Interviewer: The target is a universal stress protein from Alphaproteobacteria, and the binder is a nanobody.

Target: MYEHILVPVDIEQMETSEKAVRTAVRIAQDYEATLHFLTVVAPLGSFASTFFPDGFSKEVSKAAREKLHAFTHSRNLDGLKVQHVVAHGAIYDQILSIAGKVNADLVVMASHRPELSDYLLGPNAARVVRHANCSVMVVRE

Starting binder: QLQLVESGGGLVQAGGSMRLSCAASRNTEYMLVGWHRQAPGKQRELVAKIFVTSTDYADSVKGRFTISRDNTKNTVYLQMNSLKVEDTAVYYCAALSVVLGELYWGQGTQVTVSS

The predicted pose of the binder on its target:
Amino acid sequence: MYEHILVPVDIEQMETSEKAVRTAVRIAQDYEATLHFLTVVAPLGSFASTFFPDGFSKEVSKAAREKLHAFTHSRNLDGLKVQHVVAHGAIYDQILSIAGKVNADLVVMASHRPELSDYLLGPNAARVVRHANCSVMVVRE
Amino acid sequence: QLQLVESGGGLVQAGGSMRLSCAASRNTEYMLVGWHRQAPGKQRELVAKIFVTSTDYADSVKGRFTISRDNTKNTVYLQMNSLKVEDTAVYYCAALSVVLGELYWGQGTQVTVSS
């Protein structure tokens, strides 16, 4: 049924995606699907770049890729095909864009970030559910 | 919400040393964290920044200040050596989420260097 599963994760708080990731892995095992782990790096606004010039942008991209790789390696994903994607831009836009590029037939995402209490089944998940051309599963903790 | 609390400021003689602490309400290893300072009548300026293990410093403090972190305490430090009167300022801890693009500030701690 599913062939390509997109799994957005937050490198700053990987634990907030734990249940979503476990769910996606189980579905991928059942259907022999490819897992695409995605981290989106936000663009720095002009205000933020005023206070953090340079921004370490190359280091951020490298660290995101390395953290995704370490995360999936530690899980020994039972011979599943795993891809890693680091994208730059608005979170919901990049989830939708990458879903199209990898031909995702399922997006499995967490419901919120803990420090933004009520935001998350908020803007990103709601926008993804509204606009995706594939099935979307929003996993609550 | 991320909370940042600075401590360790005070009065110190020129040539002396001082260590500032920025305690965070959660781990900031994969956030861009920095120390800024604002002297009276001047604009706030970045003094040092850290991301994971990468560090960078303003020219005015290079060789005298060291930024570091202890992830077990969710704390980022600024070790200030060979202090000068012109280092007198309110020092602020800042963190930038590279996932959300959101900027968080502490309330600041005063550093006063007497001649």

Where do they meet?

Designer: The site spans the target's acidic D10 and E12, a loop bearing F47, F51 and F52, and a helix carrying F56, E59 and V60. Numbering is sequential along each chain, not by antibody convention. All structures and outcomes come from comparing computed models, not from measurements.

Interviewer: Is the binder weaker or stronger with L96D, in CDR3?

Designer: Much weaker, by prediction. Leucine rests against target L44, A48 and F52, while aspartate reaches only F47. Burying a charge in this oily patch is probably costly.

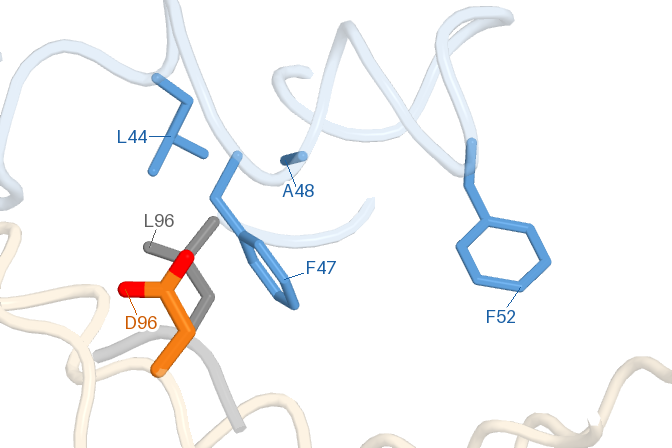
L96D near target L44, F47, A48 and F52, with the old side chain gray, the new orange and target residues blue. In every panel, a dashed line is a polar contact in that particular model; the text follows the consensus of the predictions, so the two can differ.

Interviewer: Is K49R+L96F likely to hurt the interaction?

Designer: No, it is predicted to help, and becomes the running best. In CDR2, arginine hydrogen-bonds to the backbone of target T50 and F51, where lysine bonded to P53. Phenylalanine keeps target L44 and F52 and adds F47 and F51. This variant alone cannot divide the credit.

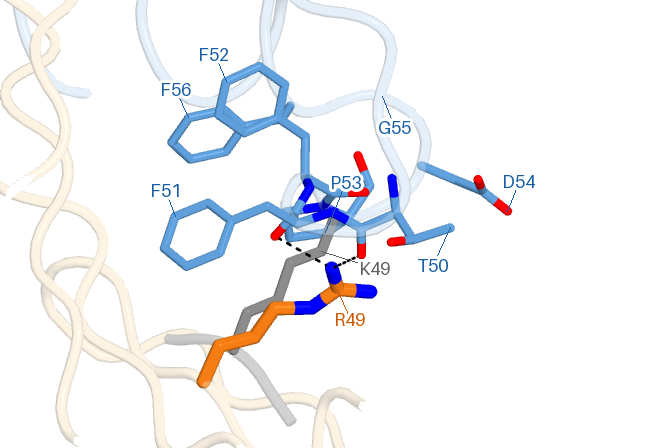
K49R beside target T50 through F56.

Interviewer: Is the V99T version a better binder than the running best?

Designer: No, they are predicted to be on par, so valine stays. Threonine keeps this CDR3 position's contacts with target D10 and E12 and adds hydrogen bonds to both, which may only repay the cost of shedding water.

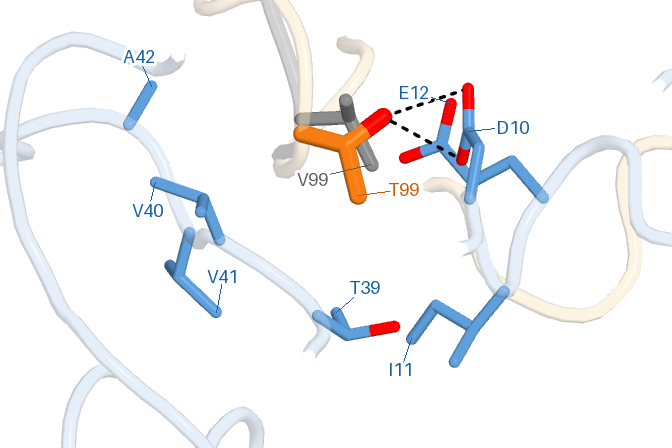
V99T with target D10 to E12 and T39 to A42.

Interviewer: Would F51W, in the binder's CDR2, tighten or loosen the grip?

Designer: Loosen it greatly, in the model. Tryptophan still meets target F56, E59 and V60 but loses A63, and binder S54 loses its hydrogen bond to E59. The larger ring may fit the helix poorly.

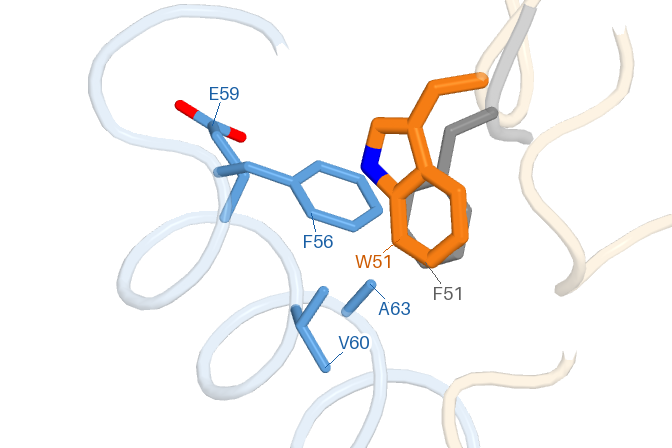
F51W with target F56, E59, V60 and A63.

Interviewer: Weaker or stronger with R26K+S97G?

Designer: Predicted binding is far weaker. In CDR1, lysine gives up arginine's contact with target Q13. In CDR3, glycine loses serine's hydrogen bond to target E12. The binder also shifts position, and either mutation could be responsible.

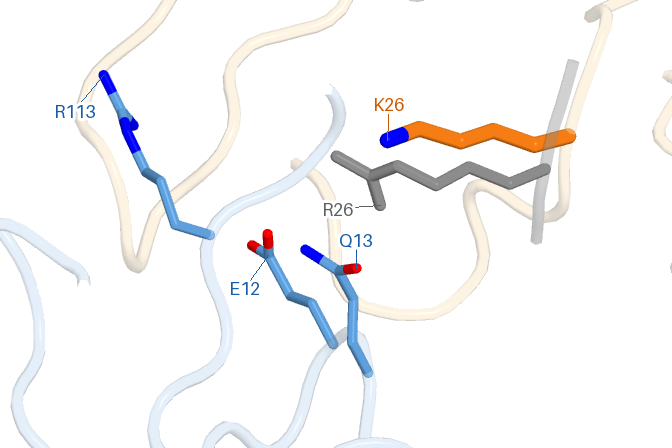
R26K with target E12, Q13 and R113.

Interviewer: Is R49I+L103R likely to hurt?

Designer: Yes, the predicted harm is large. Isoleucine touches target F51 and F52 but cannot make arginine's hydrogen bonds to the loop backbone. CDR3 position 103 moves from target F51 to F47, bringing a possibly unwelcome charge beside the aromatic rings.

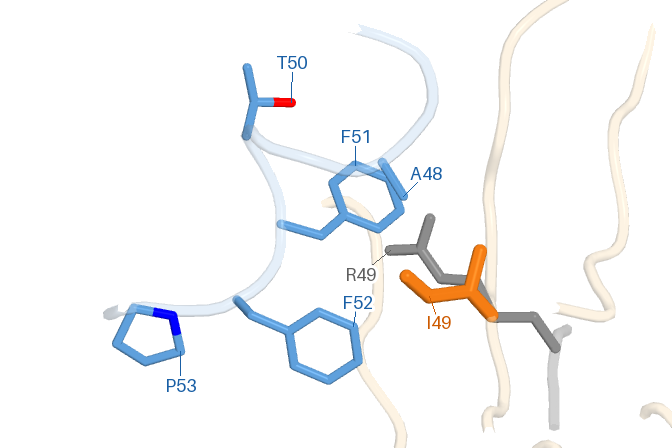
R49I with target A48 and T50 to P53.

Interviewer: Does L100Y make a better binder than the running best?

Designer: Yes, it is predicted to, and it carries forward. This CDR3 leucine only grazes target A42 and I91. Tyrosine lies against I91 and D10 and hydrogen-bonds to D10, so a ring with a polar tip seems to suit this mixed surface.

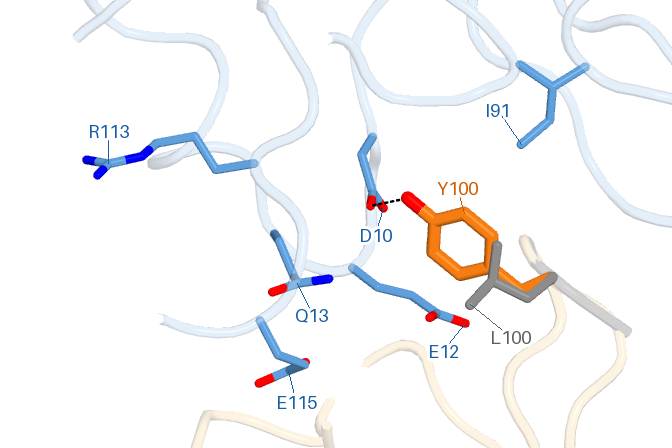
L100Y with target D10, E12, I91 and their neighbors.

Interviewer: Would V33P tighten or loosen the grip?

Designer: The model says loosen. This CDR1 valine only brushes target F51, and proline makes no lasting contact. However, binder L32 and H36 both lose target F51, suggesting that proline distorts the backbone supporting them.

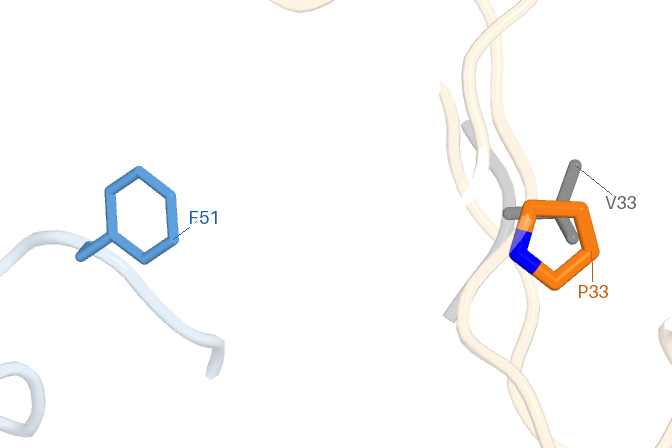
V33P with target F51.

Interviewer: Weaker or stronger with F51L+V98K in the binder?

Designer: Much weaker, as computed. Both positions lose target F56, and the binder sits differently. In CDR3, lysine keeps valine's backbone hydrogen bonds to target E12 and A42, so poorer hydrophobic packing is a plausible cause, though neither mutation is isolated.

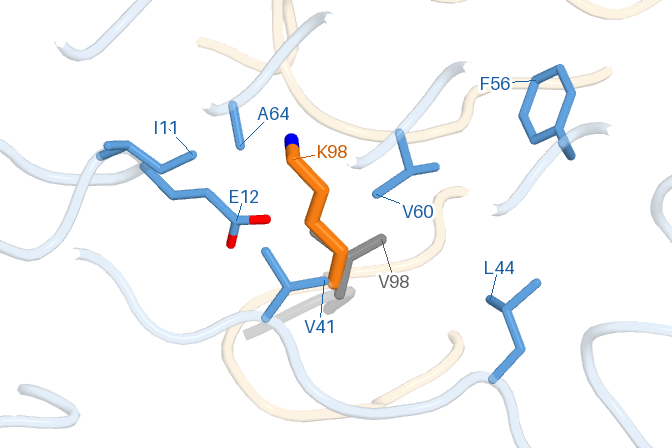
V98K amid target E12, V41, F56 and V60.

Interviewer: Is R49K+Y100S likely to harm the interaction?

Designer: Yes, severely, by prediction. Lysine still touches target P53 but lacks arginine's hydrogen bonds, which in the running best reach the backbone of target F51 and F52. Serine loses tyrosine's hold on target D10 and I91. Both losses may matter.

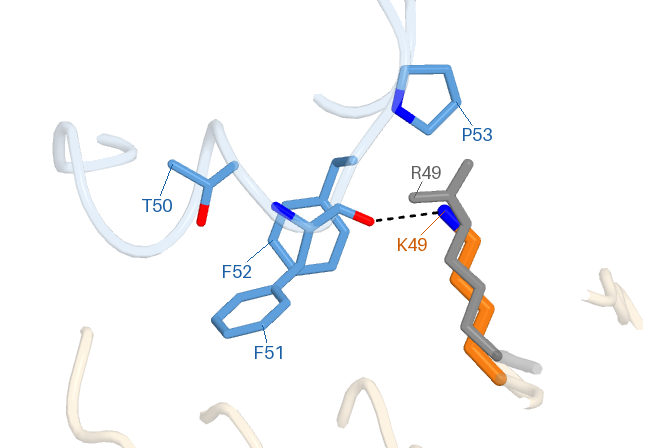
R49K with target T50 to P53.

Interviewer: Is the L32K+F96L variant a better binder?

Designer: No, it is expected to be poorer. In CDR1, L32 touches target F51, F52, P53 and F56, of which lysine keeps only F52 and F56. Leucine at 96 loses target L44, F47 and F51 while gaining F56. Together they seem to cover the loop less well.

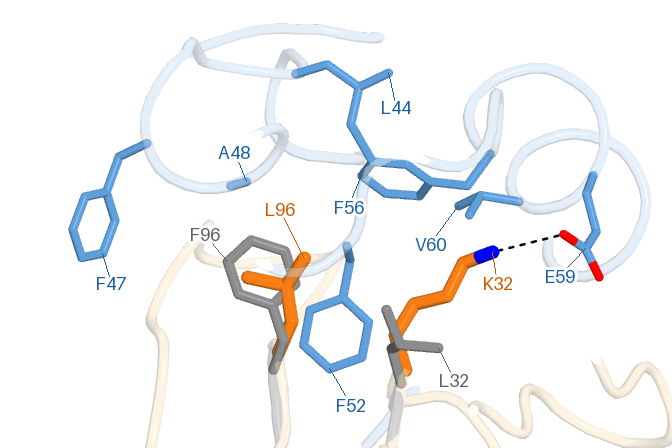
L32K+F96L among target L44, F47, F52 and F56.

Interviewer: Would R49W+Y100R tighten or loosen the hold?

Designer: Loosen it sharply, the prediction says. Tryptophan touches only target P53, with no bonds to the loop backbone. Arginine at 100 forms salt bridges with target D10 and E12 but loses I91. Pairing charges apparently cannot offset the combined losses.

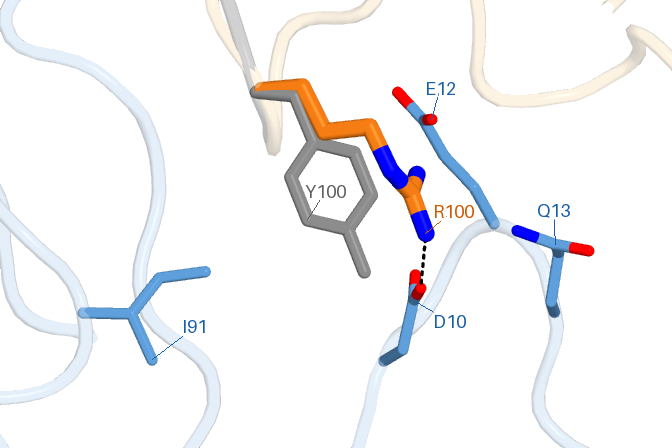
Y100R with target D10, E12, Q13 and I91.

Interviewer: Weaker or stronger with L32Y?

Designer: Weaker, as modelled. Tyrosine keeps leucine's partners and adds target V60 and a hydrogen bond to E59. But binder F51 loses target F56, and binder F96 loses target F47, so the bulkier ring may crowd its neighbors.

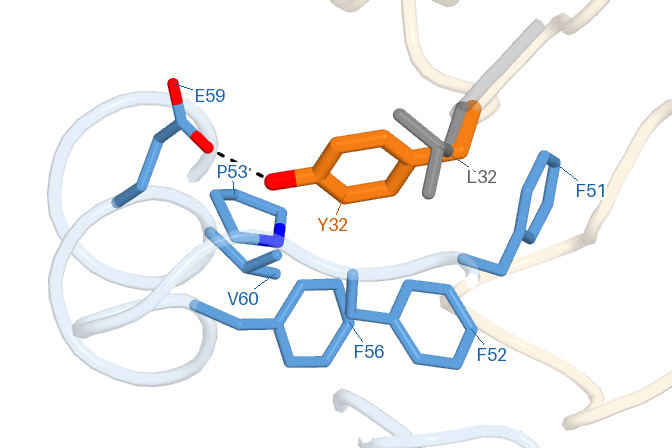
L32Y with target F51 to P53, F56, E59 and V60.

Interviewer: Is F96L alone likely to hurt?

Designer: Yes, predicted binding drops. Leucine keeps target F47 and F51 but loses L44 and F52. This isolates a benefit of phenylalanine, probably its ability to span the whole patch.

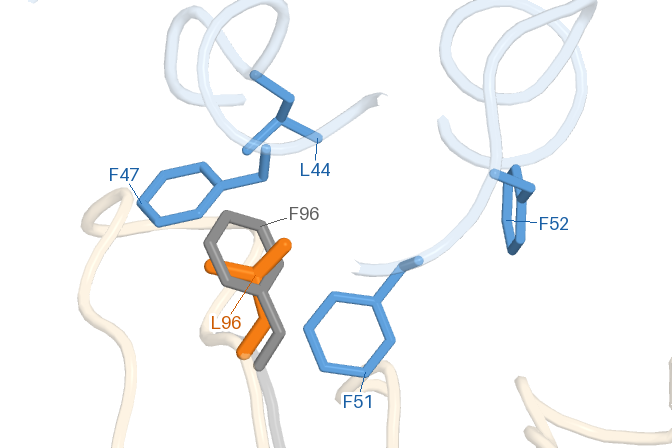
F96L with target L44, F47, F51 and F52.

Interviewer: Does L32I+V99N bind better than the running best?

Designer: No, it is predicted to bind worse. Isoleucine loses target F51 and P53, while asparagine adds hydrogen bonds to target T39 and the backbone of I11 and V40. Binder F96 also loses target F51. Lost packing may outweigh the polar gains, but the contacts do not settle it.

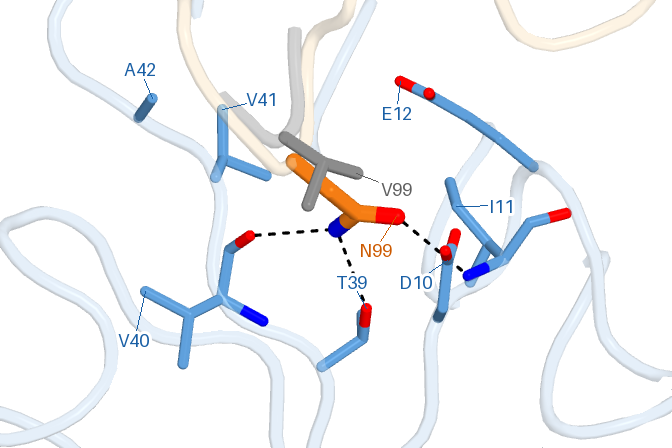
V99N with target D10 to E12 and T39 to A42.

Interviewer: Which design is best overall?

Designer: K49R+L96F+L100Y, with a confidently modelled interface and far better predicted binding than the start. Its sequence is: QLQLVESGGGLVQAGGSMRLSCAASRNTEYMLVGWHRQAPGKQRELVARIFVTSTDYADSVKGRFTISRDNTKNTVYLQMNSLKVEDTAVYYCAAFSVVYGELYWGQGTQVTVSS

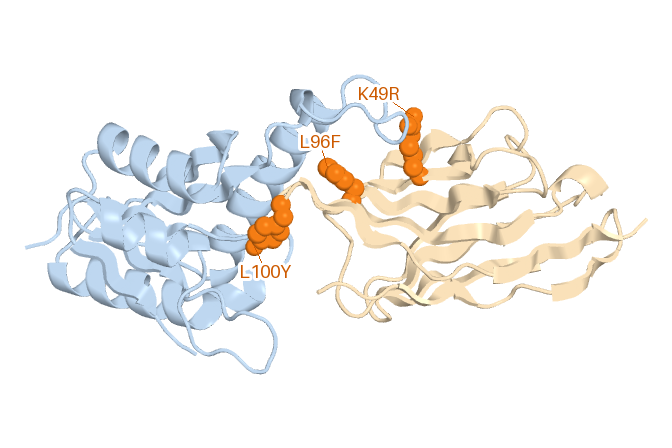
The final complex, with the target pale blue, the binder pale orange and the mutated side chains as orange spheres.

Interviewer: What does this target want from a binder?

Designer: The predictions favor well-fitted hydrophobic cover for its aromatic loop and helix: phenylalanine at binder positions 96 and 51, and leucine at 32. They also favor tyrosine at 100, linking target D10 and I91. Binder R49 bonds to the loop backbone, S97 bonds to target E12, and V98 lies against the helix, though these three change only alongside other mutations. Position 99 accepts valine or threonine.

The predictions argue against aspartate at 96, bulkier rings at 32 or 51, and proline at 33. Extra hydrogen bonds or salt bridges bring no predicted advantage in the variants that give up existing packing without a better fit elsewhere.